Scientist: The target is the mite group 2 allergen Gly d 2.01: GKMNFTDCGHNEIKELSVSNCTGNYCVIHRGKPLTLDAKFDANQDTASVGLVLTAIIDGDIAIDIPGLETNACKLMKCPIRKGEHQELIYNIGEIPDATPEIKAKVKAQLIGEHGVLACGWVDGEVQE

The starting minibinder is: NKNYLISMRKVKRLIAFYKMRIDELKAEYDRVKAAGDGDAEERMANLRKNIREFTQVLNKLEDFLEEMIRDAQ

This is the structural model for those sequences.
Amino acid sequence: GKMNFTDCGHNEIKELSVSNCTGNYCVIHRGKPLTLDAKFDANQDTASVGLVLTAIIDGDIAIDIPGLETNACKLMKCPIRKGEHQELIYNIGEIPDATPEIKAKVKAQLIGEHGVLACGWVDGEVQE
Amino acid sequence: NKNYLISMRKVKRLIAFYKMRIDELKAEYDRVKAAGDGDAEERMANLRKNIREFTQVLNKLEDFLEEMIRDAQ
Repeated sequence: GKMNFTDCGHNEIKELSVSNCTGNYCVIHRGKPLTLDAKFDANQDTASVGLVLTAIIDGDIAIDIPGLETNACKLMKCPIRKGEHQELIYNIGEIPDATPEIKAKVKAQLIGEHGVLACGWVDGEVQE
Repeated sequence: NKNYLISMRKVKRLIAFYKMRIDELKAEYDRVKAAGDGDAEERMANLRKNIREFTQVLNKLEDFLEEMIRDAQ
């Protein structure tokens, strides 16, 4: 469902949805499918778009989450033009059963040829 | 410092998790190579990429832990 995300860009993201989550805090259960849906207004012309998800633990420990698709053009239409409304949909799949129960801020960044295209973060945790 | 002890425990748990995940990825790589199916080369390339990415995170976590131990002195 829709998330009350915190903007870290210039309000490019218009709606952010995470499967099985809603509101200010996302509880992710091991073994359940995880889908990210971001709707944003493009702030630049760019032919390439990168995706980085970063877990920030205790405010100091930042980990770029590995094993994910980093070429956002596989998850949205590219090229994009400034002013266009765009949508990225990423079916991430299931979180492994052995994943530790960790509370983190998860930041999603889309990066174009001319800088950060969109940025938002959500507080959350992993549970069984 | 109490905050450092709590953070060190979390970092140690993540290190253990990533070590286990890397071992699992390496084992899957060996299984895919041994099976030799038609998509083996693509799956092996993806597994090598994931092993590299997970190892980079593990090394960063180990650096965090070393710094925390040093700062607690």

Where do they meet?

Colleague: The binder's two helices cover the target's strand and loop residues from Ile57 to Thr70, plus a patch around Ala98, Thr99 and Pro100. The site is largely nonpolar, with acidic residues including Asp58 and Asp60. All structures and mutation outcomes here are computed predictions, not measurements.

Scientist: With the starting design as the template, what does Y18W do?

Colleague: It is predicted to be very harmful. Tyr18, in the binder's first helix, rests against the target's Pro66, but with tryptophan no reliable complex emerges. The larger double ring may not fit there.

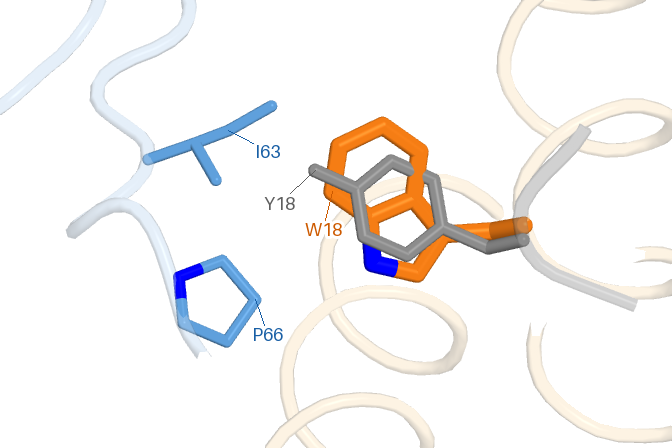
Y18W, with the old side chain gray, the new one orange, and the target's Ile63 and Pro66 blue. Dashes in these pictures mark polar contacts in a single prediction; the text counts only contacts that most of the models share.

Scientist: What about F64H, in the second helix?

Colleague: That is predicted to be helpful, and it becomes the template. Histidine keeps phenylalanine's packing against the target's Ile61 and adds a hydrogen bond to its Asp60. A polar ring plausibly suits this boundary between greasy and acidic surface, even though the binder's Ser7 loses its hydrogen bond to target Asp58 and its Met68 leaves target Ile61.

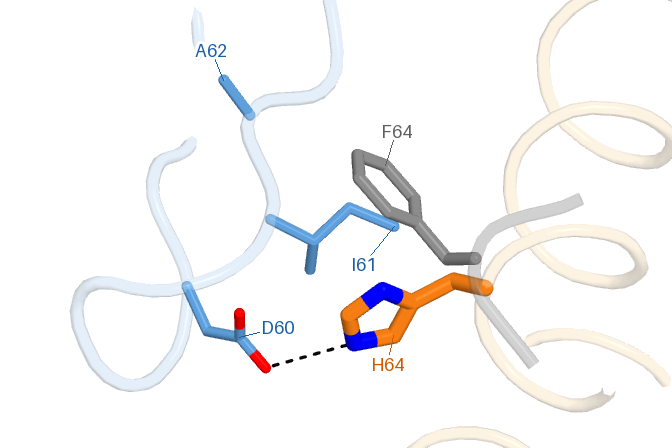
F64H beside the target's Asp60, Ile61 and Ala62.

Scientist: And Y4H, in the binder's opening loop?

Colleague: It is predicted to be harmless, with no gain, so the template stays. Neither tyrosine nor histidine makes lasting contact with the target.

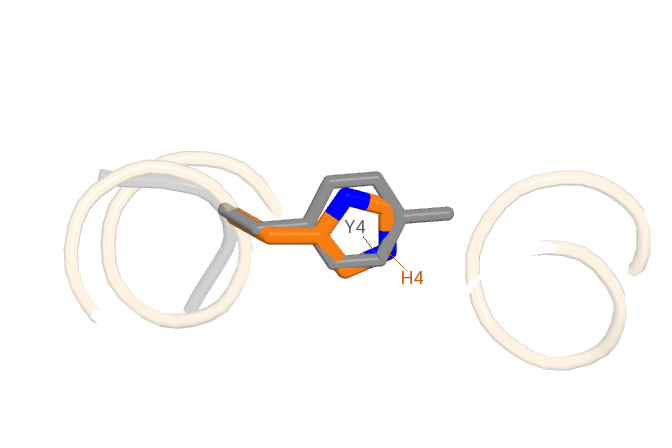
Y4H, with no target residue close enough to draw.

Scientist: How does K60F fare in the second helix?

Colleague: The prediction is neutral, and it isn't kept. The binder's Lys60 hydrogen-bonds to the backbone of target Ala62, whereas phenylalanine lies against target Ile61 and Ile63. Binder Ser7 regains its bond to target Asp58, while binder His64 loses its bond to target Asp60. These trades seem to cancel.

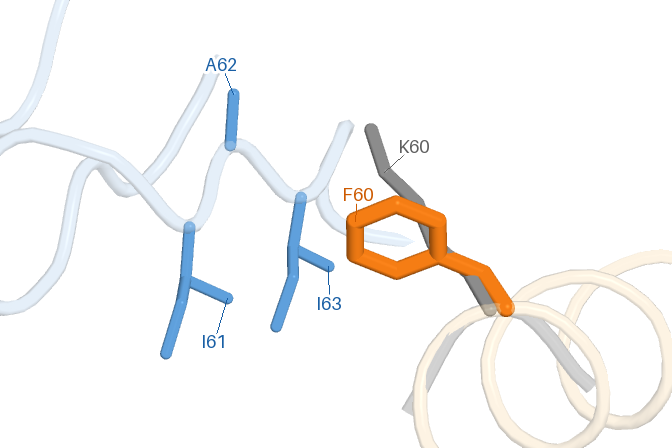
K60F alongside the target's Ile61, Ala62 and Ile63.

Scientist: What happens with F54L, on the same helix?

Colleague: This variant is predicted to be severely harmful. The binder's Phe54 sits against the target's Pro66, and leucine leaves the binder without a dependable placement. Aromatic faces stack well on proline rings, which a branched side chain probably cannot imitate.

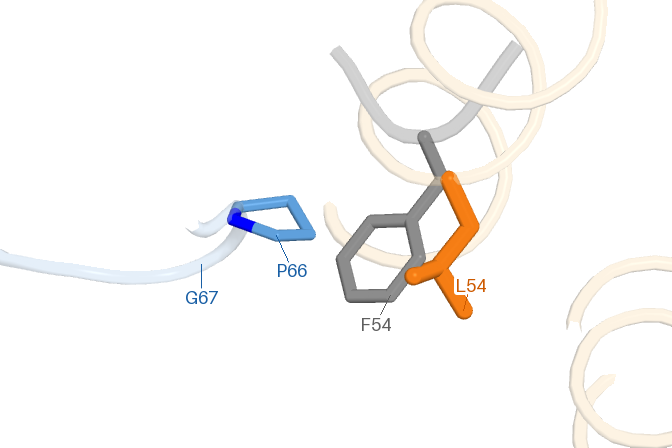
F54L near the target's Pro66 and Gly67.

Scientist: And K33A, in the first helix?

Colleague: Harmless in the prediction, and not adopted. Neither residue holds on to the target. Elsewhere, binder Lys10 gains packing with target Ile102 and binder Leu61 loses it with target Ile63, to little net effect.

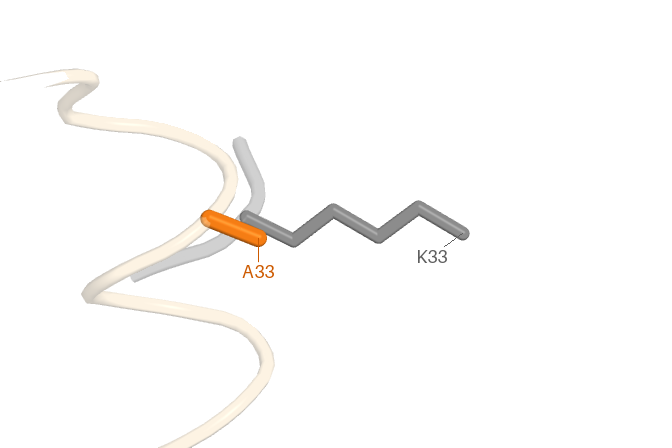
K33A, with no target residue within drawing range.

Scientist: What does F17L do in that helix?

Colleague: It is predicted to be harmful. The binder's Phe17 spans the target's Ala98, Thr99 and Pro100, while leucine reaches only the first two. Binder Met20 also loses target Ala98, and binder Leu61 loses target Ile63. The broad ring seems to seat the helix on this target loop, so phenylalanine stays.

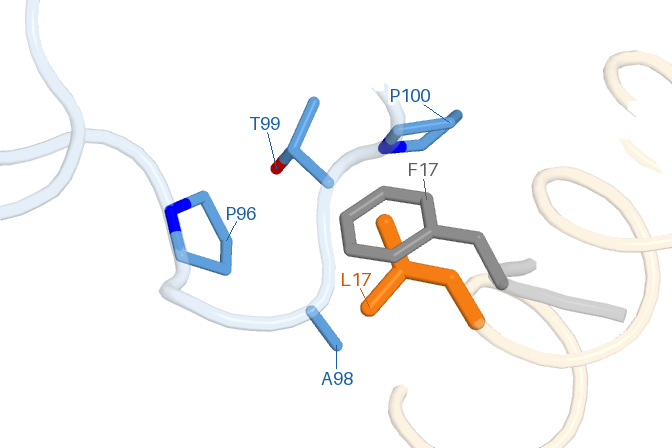
F17L with the target's Pro96, Ala98, Thr99 and Pro100.

Scientist: Back in the opening loop, what about L5K?

Colleague: This mutation is predicted to be helpful and joins F64H in the template. Leucine has no stable target contact, but Lys5 makes a backbone hydrogen bond with the target's Asp60. The binder's neighboring Ile6 makes one too, and packs against target Asp58 and Asp60, while binder His64 gives up its bond to Asp60. The positive charge may draw the loop toward this acidic patch, although Lys5 forms no salt bridge.

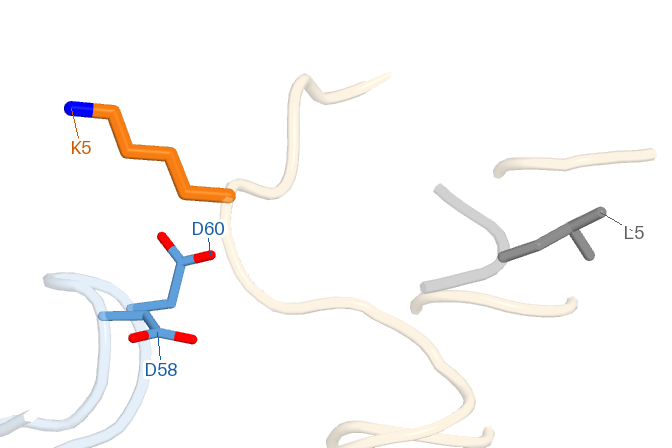
L5K near the target's Asp58 and Asp60, with the old binder overlaid on the new pose.

Scientist: And K5Y at that same position?

Colleague: Tyrosine is predicted to be harmful, so lysine remains. The backbone bond at position 5 disappears, along with binder Ile6's contacts to target Asp58 and Asp60. The binder's Ser7, Leu14 and His64 pick up contacts, apparently without compensating. Since neither leucine nor tyrosine engages the target, lysine's charge or flexibility may be what positions the loop.

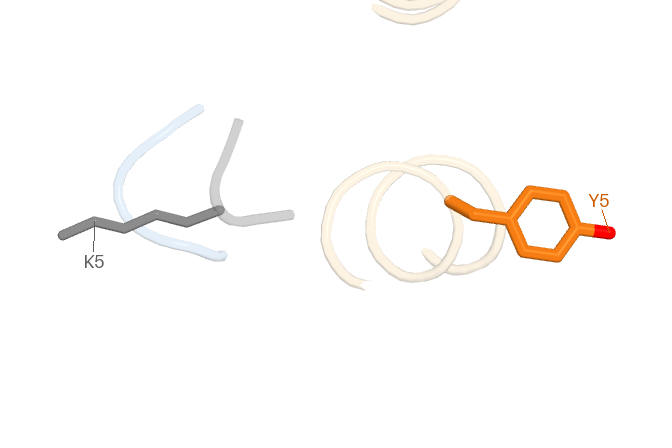
K5Y, with the old binder overlaid on the new pose and no target residue near enough to draw.

Scientist: How about Q56E, in the second helix?

Colleague: It is predicted to make little difference and is left out. Neither glutamine nor glutamate steadily touches the target, and the loss of binder Leu61's packing with target Ile63 carries no evident cost.

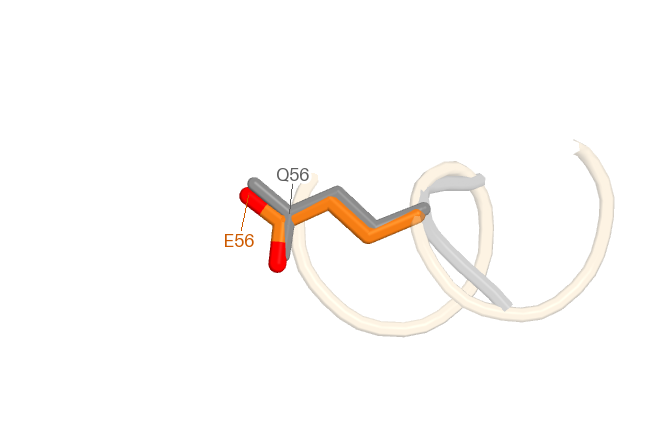
Q56E, with no target residue close enough to show.

Scientist: And K49N, on that helix?

Colleague: Predicted to be harmless, leaving the template unchanged. The binder's Lys49 only grazes the target's Leu68 and Thr70, so asparagine probably forfeits little by missing them. Binder Ile6 and Leu14 gain packing with target Ile57 and Ile102 respectively, while binder Leu61 again loses target Ile63.

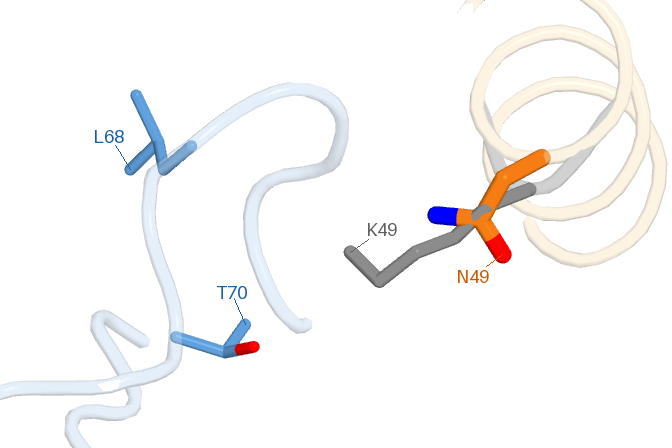
K49N near the target's Leu68 and Thr70.

Scientist: What does N50F do, one residue along?

Colleague: It is predicted to be slightly helpful, and the template takes it up. Asparagine merely brushes the target's Gly67, whereas phenylalanine settles against it. Glycine has no side chain, so its exposed backbone may offer the ring a flat resting place.

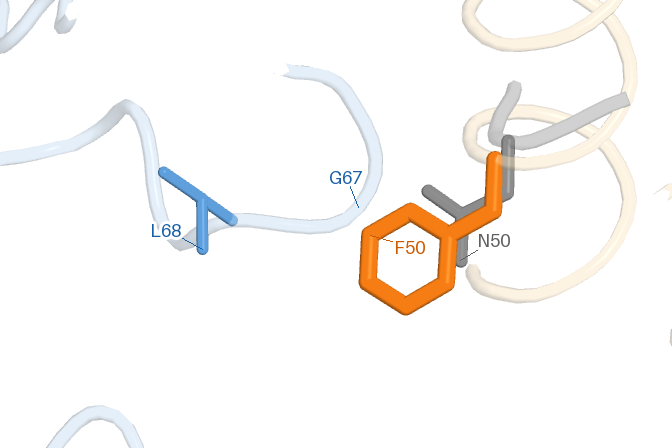
N50F beside the target's Gly67 and Leu68.

Scientist: What about F17S, in the first helix?

Colleague: That is predicted to be very harmful. Phenylalanine covers the target's Ala98 through Pro100, but serine yields no trustworthy binding pose. With the milder setback from leucine, this suggests that the cost grows as nonpolar surface is removed here.

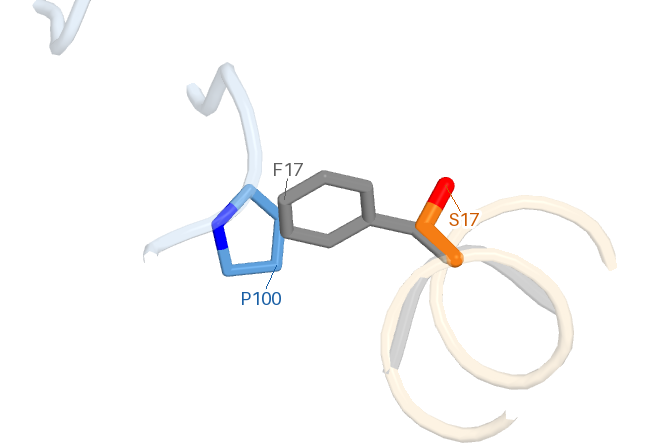
F17S near the target's Pro100, with the old binder overlaid on the new pose.

Scientist: And K60V, in the second helix?

Colleague: Harmful, according to the prediction. Valine loses lysine's hydrogen bond to the target's Ala62 backbone and only skims its Ile61 through Ile63. Binder Lys5 and Met20 also lose contacts, though His64 regains its bond to target Asp60. Because phenylalanine is tolerated here in an earlier template, reach probably matters more than charge.

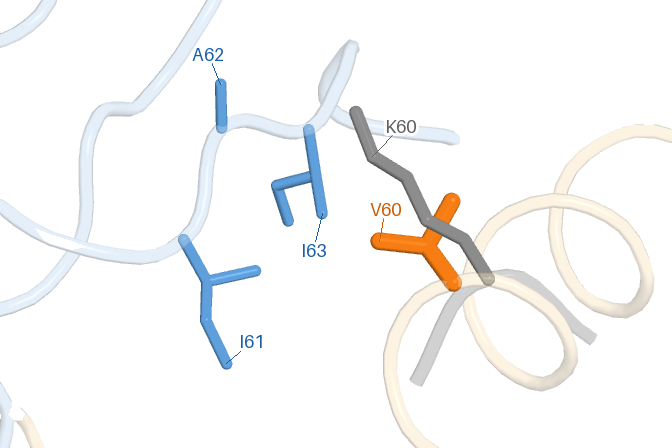
K60V alongside the target's Ile61, Ala62 and Ile63.

Scientist: How does H64V turn out?

Colleague: It is predicted to be strongly harmful. Histidine lies against the target's Ile61, while valine makes no lasting contact, and the binder's Lys5 and Ile6 lose their hold on target Asp60. His64 has no hydrogen bond to the target in this template, so lost packing and a disturbed loop are likelier causes. Both histidine and phenylalanine reach Ile61, whereas valine is shorter and also less comfortable in a helix.

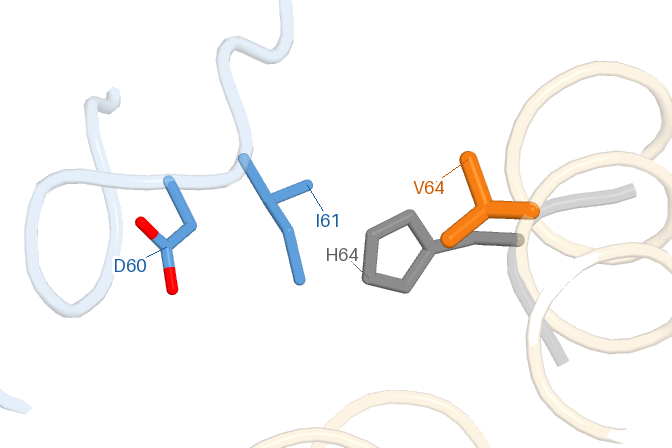
H64V beside the target's Asp60 and Ile61.

Scientist: Which design comes out best overall?

Colleague: L5K+N50F+F64H, which is predicted to be far better than the start and has a confidently modelled interface: NKNYKISMRKVKRLIAFYKMRIDELKAEYDRVKAAGDGDAEERMANLRKFIREFTQVLNKLEDHLEEMIRDAQ

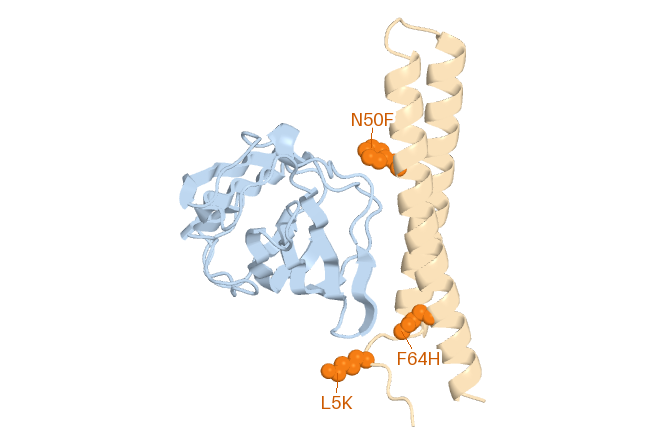
The final complex, with the target pale blue, the binder pale orange, and side chains that differ from the start as orange spheres.

Scientist: So what does this target want from a binder?

Colleague: The predictions favor aromatic rings on its proline and glycine surfaces: binder Phe17 across target Ala98 to Pro100, binder Tyr18 and Phe54 on target Pro66, and, for a small gain, binder Phe50 on target Gly67. Along the target's strand, they favor a long side chain at binder position 60, either lysine or phenylalanine, and a ring at 64, with histidine the best tried.

Near the target's Asp58 and Asp60, they favor lysine at binder position 5, with Ile6 packed alongside. The binder's Lys10 forms a salt bridge with target Asp58, and its Glu53 and Val57 help surround target Pro66, though no variant tests those residues. The mutations at binder positions 4, 33, 49 and 56 matter little. The predictions argue against shrinking the side chains at 17 or 54, enlarging 18 to tryptophan, putting tyrosine at 5, or using valine at 60 or 64.